# Fitting a helical minibinder to an MPN domain

The site on this MPN domain-containing protein poses a mixed chemical problem: its strands expose aliphatic and aromatic side chains, while charged groups and backbone atoms lie around them. A binder has to cover the oily surface without leaving those polar groups stranded.

Target sequence: MMPVFADLNHEEFWILILNTANRVIGKQIISKGGLAGTVADPKIIFKTALEHNAAFIILAHNHPSGNLKPSTQDLQLTKKLVEGGKMLDLQVLDHLILTDKGYYSFGDQGLI

Starting binder, 92 residues: HRRLFRRFRRRAEELFEIDLDELDDEEFRRALGRVARALVRARRIRRRLRAAGLRRELRVIRRIIRRFNRILRRFARRMFRRMMRRRRRRAQ

Backbone model:
């Protein structure tokens, strides 16, 4: 059973924030110029997470095409967020790509 | 290394026994917090085991990490579903 998020006809990028009070907050990340192929800005992601006192985040976005393979940009973003997060005590728990055919997990691939 | 690894493994297995389907939202969020902290610790242990060449322990910690990843995906799917339902209701 795939979430409605995976059925969107456009890309959306979201974070789930687990904050220091064990509260869960979901936020959509809106990229500058995000007209085609959304690549989330790590500065915006960190700003949003820190504003909510995040201790952990889970990253998720959809590929309307059904392609589960992460783009080069997805890989670079994830690496930046993991490395920067360690310095900020803000741990990236996983990055999920969700499609109508399934999911890809960066955590499952050992990339986190 | 090995004594602390075995202690962590036992604690991880206790977390795996929690029936997430029977928890209310607040209990589930607290359990998720415990899982998140355990996952981060497991990844730190993985790094140390890899550096020390402890191959048996490394295989076990990798299995534990995969199990925690599965728990997180289940939670994330549930939360995204809830958020999308709320967004649809506001649009109507």
């Amino acid at each position: 059973m795939m979430p409605v998020f995976a059925d969107l006809n456009h890309e959306e990028f979201w974070i789930l924030i687990l904050n220091t009070a064990n509260r869960v907050i979901g936020k959509q990340i809106i990229s500058k110029g995000g007209l085609a192929g959304t690549v989330a800005d790590p500065k915006i992601i960190f700003k949003t997470a820190l504003e909510h006192n995040a201790a952990f985040i889970i990253l998720a976005h959809n590929h309307p095409s059904g392609n589960l393979k992460p783009s080069t940009q997805d890989l670079q973003l994830t690496k930046k967020l993991v490395e920067g997060g360690k310095m900020l005590d803000l741990q990236v728990l996983d990055h999920l790509i969700l499609t109508d055919k399934g999911y890809y997990s960066f955590g499952d691939q050992g990339l986190i | 290394h090995r004594r602390l690894f075995r202690r962590f493994r036992r604690r991880a297995e206790e977390l795996f026994e929690i029936d997430l389907d029977e928890l209310d939202d607040e209990e589930f969020r607290r359990a998720l917090g415990r899982v998140a902290r355990a996952l981060v610790r497991a990844r730190r242990i993985r790094r140390r085991l890899r550096a020390a060449g402890l191959r048996r322990e490394l295989r076990v910690i990798r299995r534990i990490i995969r199990r925690f990843n599965r728990i997180l995906r289940r939670f994330a799917r549930r939360m995204f579903r809830r958020m999308m339902r709320r967004r649809r209701r506001r649009a109507q």

All structures and outcomes here come from computational prediction and assessment of the interface, not from measurement.

The binder meets the target with its second and third helices. Each step mutates the parent sequence, meaning the best design so far, and mutations carry forward only when the variant improves on it. Residues belong to the binder unless marked as the target's.

## Step 1: p.Gly33Asn + p.Arg43Met + p.Arg46Leu

Is this variant at least as good as the parent sequence?

Prediction: No, it falls far short.

In helix 2, Arg43 hydrogen-bonds to the backbone of target Leu93 and rests against target Ile112, whose backbone bonds to Arg46. Gly33 only grazes target Asn22. The variant has no reliable placement, plausibly because methionine and leucine side chains cannot supply those hydrogen bonds.

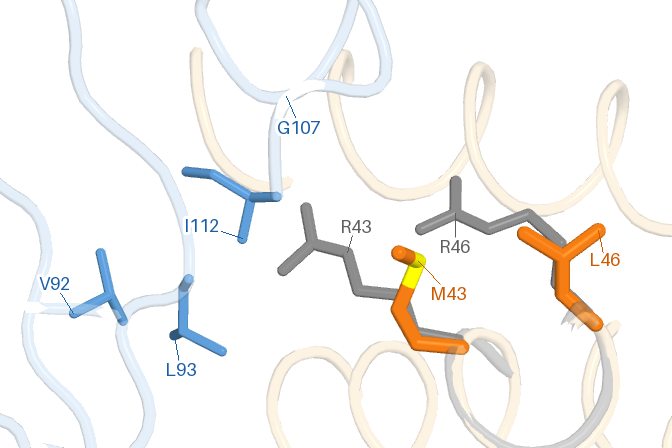
p.Arg43Met + p.Arg46Leu overlaid on the parent pose, with old side chains gray, new ones orange, and target residues, including Leu93 and Ile112, blue. Throughout, dashed lines are the polar contacts of just the one model drawn; the description keeps to bonds found in a majority of the models.

## Step 2: p.Arg81Leu + p.Met83Arg

Suppose you are deciding whether to order this variant. Is it predicted to bind the target more or less tightly than the parent sequence?

Prediction: Less tightly; modelled binding drops sharply.

Met83 in helix 3 lies against target Trp14, Leu16 and Gly26, whereas arginine meets target Met2 in a shifted pose. Leu81 loses the faint contact of Arg81 with target Met1. A charge probably suits the nonpolar patch under position 83 poorly.

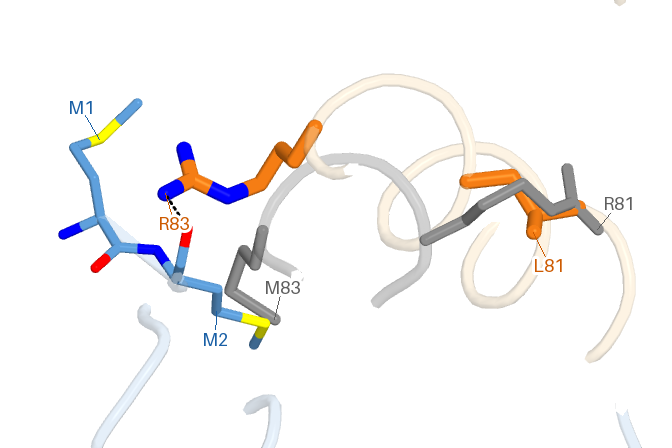
p.Arg81Leu + p.Met83Arg in the new pose, near target Met1 and Met2.

## Step 3: p.Met84Ala + p.Arg87His

Is this change beneficial, detrimental or neutral?

Prediction: Strongly detrimental.

Late in helix 3, Met84 covers target Val4, Phe5 and Trp14, and Arg87 forms a salt bridge with target Glu12. Alanine merely brushes target Val4, histidine finds no lasting partner, and the binder shifts. Both replacements may lack the necessary reach.

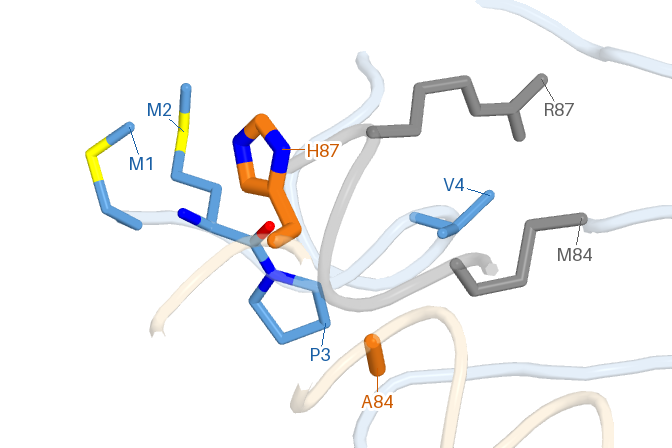
p.Met84Ala + p.Arg87His in the new pose, beside target Met1 through Val4.

## Step 4: p.Glu22Arg + p.Arg43Met

How do these mutations affect recognition of the target?

Prediction: Recognition is expected to suffer badly.

Glu22 sits in a loop without a stable target contact, while Arg43 bonds to the backbone of target Leu93. The variant cannot be placed with confidence. Losing Arg43 is the likelier cause, although the loop's charge reversal could contribute.

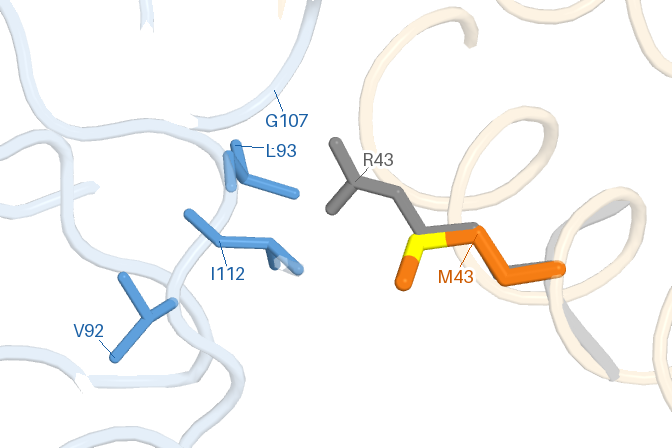
p.Arg43Met overlaid on the parent pose, near target Leu93 and Ile112.

## Step 5: p.Glu17Arg + p.Leu72Asn + p.Met79Val

What is the consequence for binding?

Prediction: Greatly reduced computed binding.

Along helix 3, Leu72 contacts target Ile58 and Leu93, and Met79 contacts target Leu16 and Val24. Glu17 in helix 1 has no regular target partner. No dependable pose emerges; polar asparagine and shorter valine probably cover these hydrophobic strands poorly.

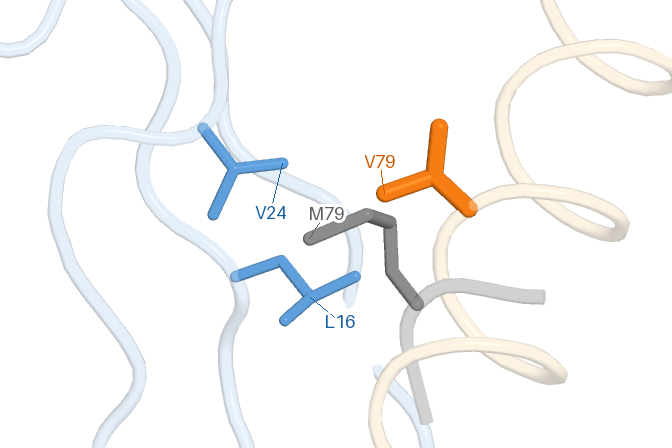
p.Met79Val beside target Leu16 and Val24.

## Step 6: p.Leu39Gln + p.Arg43Tyr

Does this variant clear the bar set by the parent sequence?

Prediction: No, it misses by a wide margin.

Both original residues engage target Leu93, Leu39 through packing and Arg43 through a backbone hydrogen bond. The variant's placement is uncertain. Glutamine adds polarity at an oily contact, and tyrosine may be unable to reproduce arginine's bonding geometry.

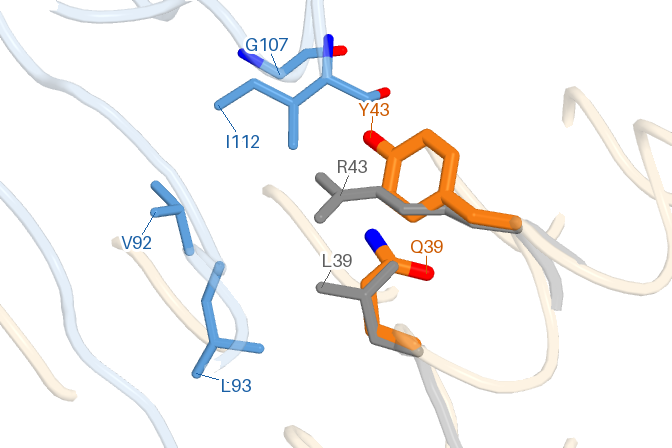
p.Leu39Gln + p.Arg43Tyr overlaid on the parent pose, near target Val92, Leu93 and Ile112.

## Step 7: p.Phe80Leu + p.Arg87Tyr

Is this variant expected to bind better or worse than its parent?

Prediction: Much worse; expected binding falls steeply.

The binder adopts a different pose. Position 80 leaves target Trp14, Leu16 and Ala60 for target Leu96 and Tyr103. Position 87 trades its salt bridge with target Glu12 for a surface including target Phe5, Leu8 and Leu98. The new packing apparently fails to compensate.

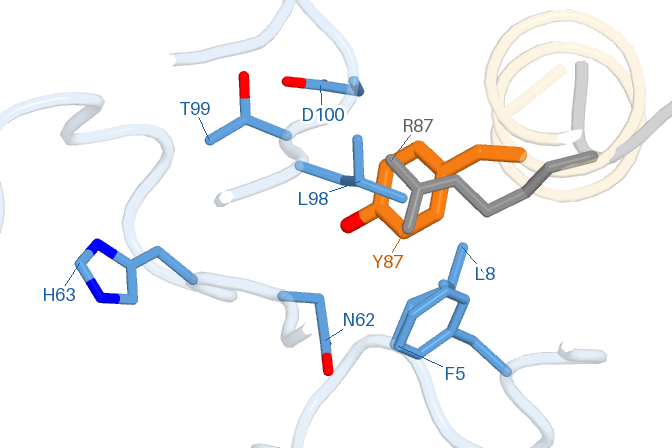
p.Arg87Tyr in the new pose, among target Phe5, Leu8, Asn62 and Leu98.

## Step 8: p.Ala36Tyr + p.Phe75Ile

Which label fits: beneficial, detrimental or neutral?

Prediction: Detrimental, and heavily so.

Ala36 in helix 2 nestles against target Phe56 and Leu93; tyrosine instead meets target Asn22, Ala55 and Phe56. In helix 3, Ile75 loses the contact Phe75 makes with target Val24. The pose shifts, perhaps because position 36 has little room for a ring.

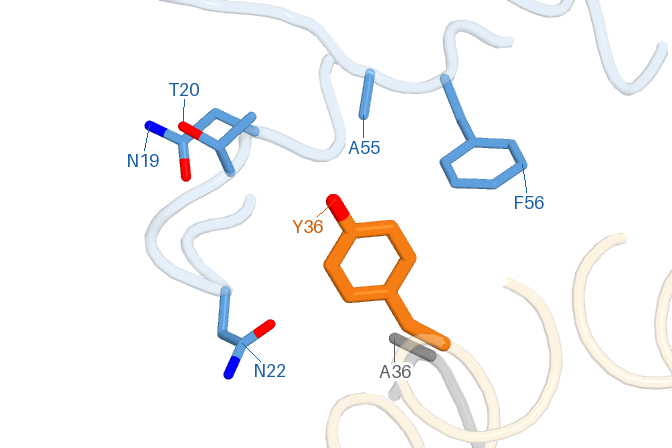
p.Ala36Tyr in the new pose, beside target Asn22, Ala55 and Phe56.

## Step 9: p.Arg29His + p.Leu39Tyr + p.Phe75Tyr

What happens to recognition with these mutations?

Prediction: Modelled recognition suffers greatly.

Arg29 and Phe75 both lean on target Val24, and neither replacement holds a target contact. Tyr39 keeps target Leu93, adds target Phe56 and hydrogen-bonds to target Gln91, but the binder moves. Local gains seem outweighed by losses elsewhere.

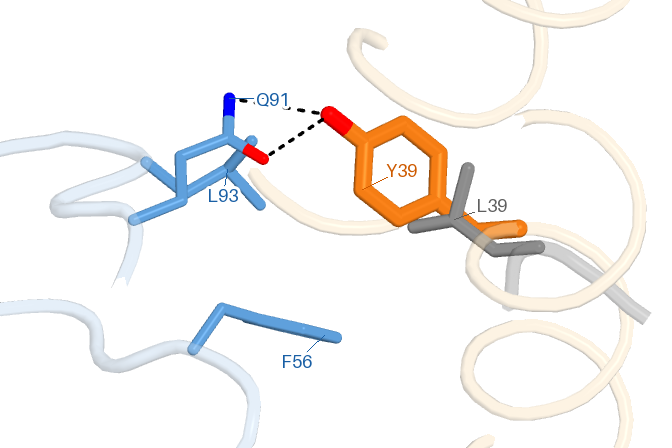
p.Leu39Tyr in the new pose, with target Phe56, Gln91 and Leu93.

## Step 10: p.Leu32Ala + p.Leu72Asn

How would you sum up the effect on binding?

Prediction: A large reduction in computed binding.

Leu32 covers target Leu18, and Leu72 covers target Ile58 and Leu93. With one shortened and the other made polar, no convincing complex forms in the model. Thinning the hydrophobic faces of both helices is a likely explanation.

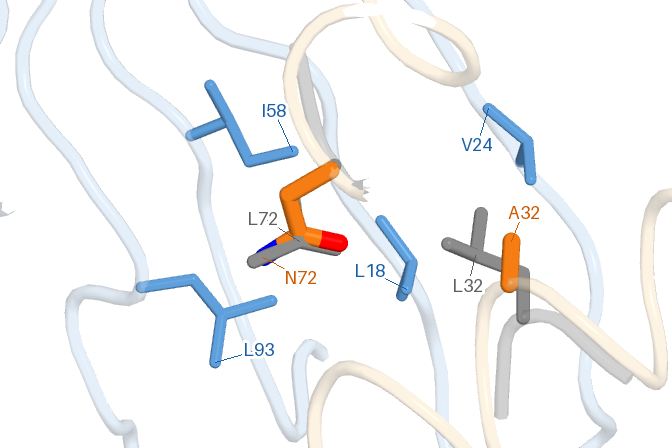
p.Leu32Ala + p.Leu72Asn overlaid on the parent pose, near target Leu18, Ile58 and Leu93.

## Step 11: p.Asn69Tyr + p.Phe80Pro

Does this variant at least match the parent sequence?

Prediction: No, it ranks far below.

Asn69 hydrogen-bonds to target Asp108, and Phe80 sits against target Trp14, Leu16 and Ala60. The variant lacks a trustworthy pose. Proline has no backbone amide hydrogen and may distort helix 3, while tyrosine may crowd a compact polar contact.

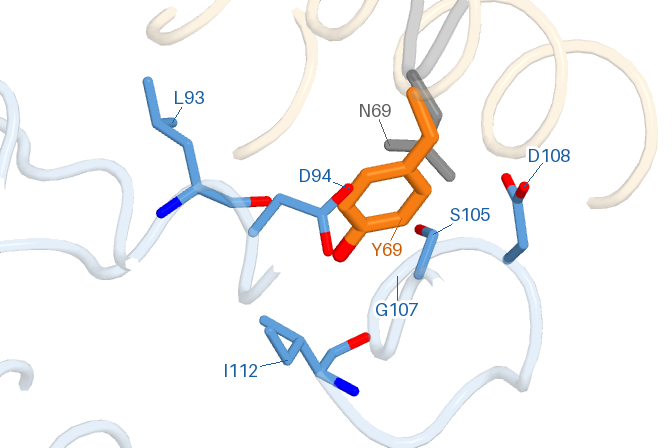
p.Asn69Tyr overlaid on the parent pose, near target Gly107 and Asp108.

## Step 12: p.Ala36Glu + p.Arg37Tyr

Should we expect better or worse binding from this pair?

Prediction: Far worse binding is expected.

Ala36 and Arg37 both contact target Phe56. Glu36 keeps that contact but exchanges target Leu93 for Leu18, and Tyr37 has no steady partner. As the pose shifts, Arg43 loses its backbone hydrogen bond. Position 36 again appears to prefer something small.

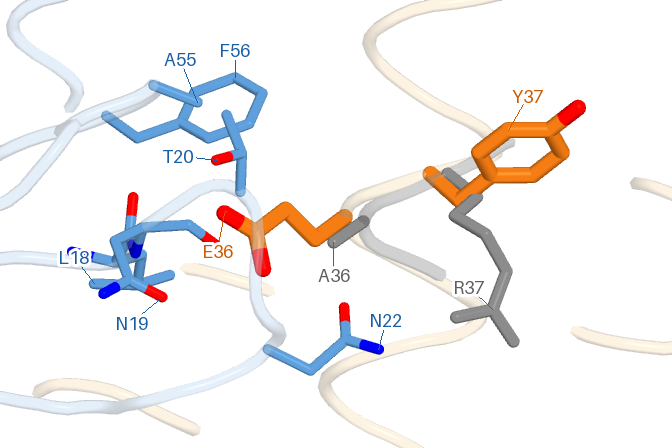
p.Ala36Glu + p.Arg37Tyr in the new pose, near target Leu18, Asn22 and Phe56.

## Step 13: p.Ala36Met + p.Leu72Met + p.Arg73Trp

Is this combination helpful, harmful or neutral?

Prediction: Very harmful.

Arg73 lies along target Leu96 and Tyr103, hydrogen-bonds to the latter, and pairs with target Asp108. Tryptophan cannot form that salt bridge, and the methionines may fit less neatly around target Leu93 than Ala36 and Leu72 do. No reliable pose is found, and the effects cannot be separated.

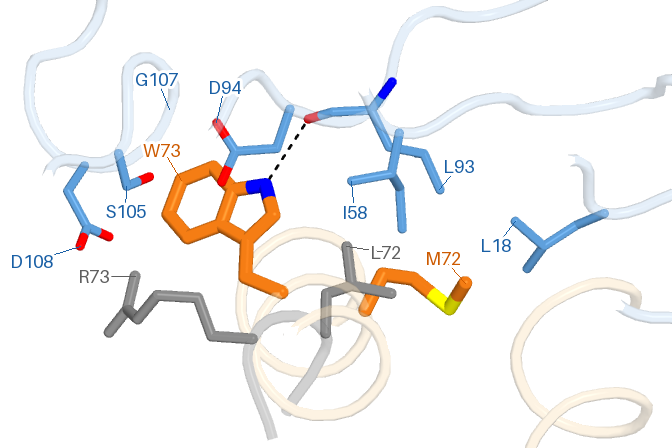
p.Leu72Met + p.Arg73Trp with target Ile58, Leu93 and Asp108.

## Step 14: p.Arg81Asp + p.Met83Ala

How does recognition respond to this pair?

Prediction: Modelled recognition improves.

Met83 contacts target Trp14, Leu16 and Gly26, while alanine keeps only the glycine. Position 81 stays peripheral, skimming target Met2 and Val4 instead of Met1, and Phe80 gains target Ile15.

Unlike the arginine of step 2, small, neutral alanine may let the helix settle against the strands. Aspartate might also ease repulsion within this arginine-rich helix. Neither is tested alone, and both enter the parent sequence.

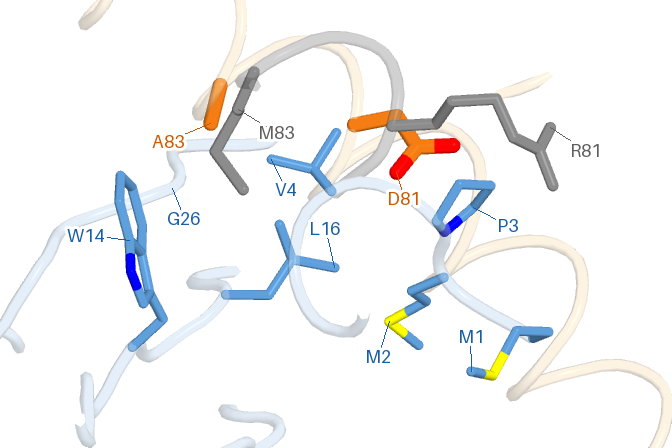
p.Arg81Asp + p.Met83Ala with target Met2, Val4, Trp14, Leu16 and Gly26.

## Step 15: p.Arg43Gln + p.Arg73Gln

Does this variant measure up to the updated parent sequence?

Prediction: No, it falls a long way short.

Arg43 bonds to the backbone of target Leu93, and Arg73 to target Tyr103 and Asp108. With glutamines, the binder has no well-defined placement. Glutamine can donate hydrogen bonds, so arginine's length or charge probably matters at one or both positions.

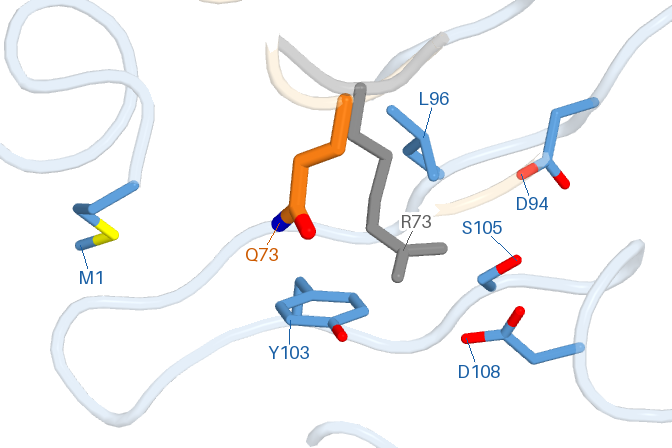
p.Arg73Gln overlaid on the parent pose, near target Leu96, Tyr103 and Asp108.

## Step 16: p.Arg29Asp + p.Arg37Thr + p.Phe80Leu

Is this variant predicted to bind better or worse than the parent sequence?

Prediction: Better; computed binding improves.

Asp29 retains arginine's packing against target Val24 and adds a hydrogen bond to its backbone. Thr37 only skims target Phe56, on which Arg37 rests. Leu80 keeps target Phe5, Trp14, Leu16 and Ala60 but releases target Met2 and Ile15. Elsewhere, Leu32 picks up target Leu18, Arg82 gains target Val24, and Arg77 loses target Met2.

The new hydrogen bond may help, though no mutation is isolated. Leu80 also appears in step 7, which suggests that the loss there depends on p.Arg87Tyr or the surrounding sequence. All three mutations are kept.

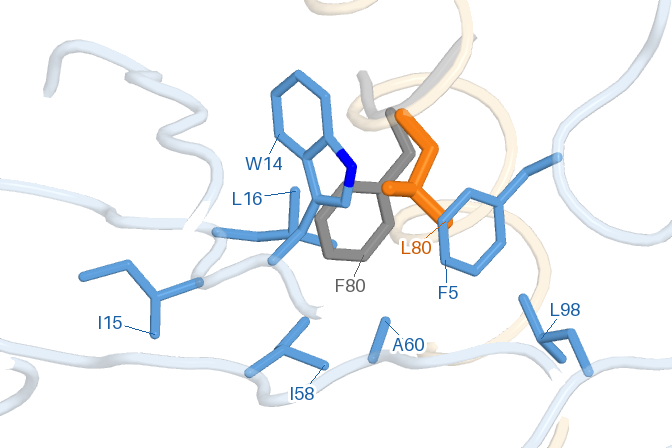
p.Phe80Leu among target Phe5, Trp14, Leu16 and Ala60.

## The resulting design

The best design overall carries p.Arg29Asp + p.Arg37Thr + p.Phe80Leu + p.Arg81Asp + p.Met83Ala. It ranks above the start, and its interface is predicted with confidence.

Final sequence: HRRLFRRFRRRAEELFEIDLDELDDEEFDRALGRVATALVRARRIRRRLRAAGLRRELRVIRRIIRRFNRILRRFARRMLDRAMRRRRRRAQ

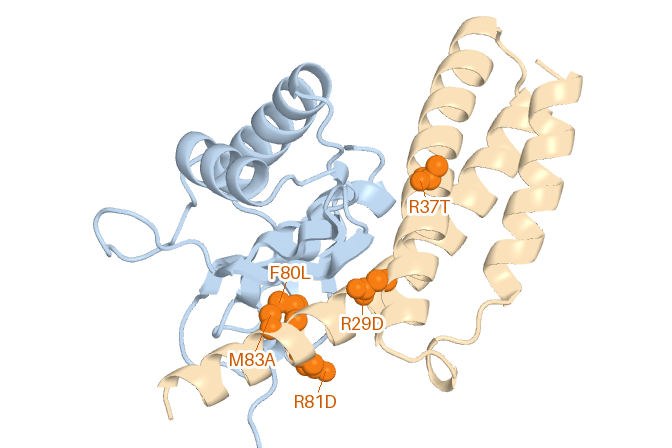
The final complex, with the target pale blue, the binder pale orange and side chains that differ from the start as orange spheres.

## What this target wants from a binder

Because every step combines mutations, preferences at single positions are inferences. The predictions favor a hydrophobic centre: Leu32 on target Leu18, Val40 on target Phe56, Leu72 and Ala76 on target Ile58, Met79 on target Leu16 and Val24, and Met84 on target Phe5 and Trp14. Leucine or phenylalanine suits position 80, and small alanine suits positions 36 and 83.

Around that centre, they favor well-placed polar groups: Asp29, Arg43 and Arg46 bonding to the target backbone, Asn69 and Arg73 engaging target Asp108, and Arg87 pairing with target Glu12.

They disfavor combinations that remove those arginines, enlarge position 36, put asparagine at 72 or arginine at 83, shorten Met84, or place proline within helix 3. Extra contacts that come with a displaced pose are also best avoided.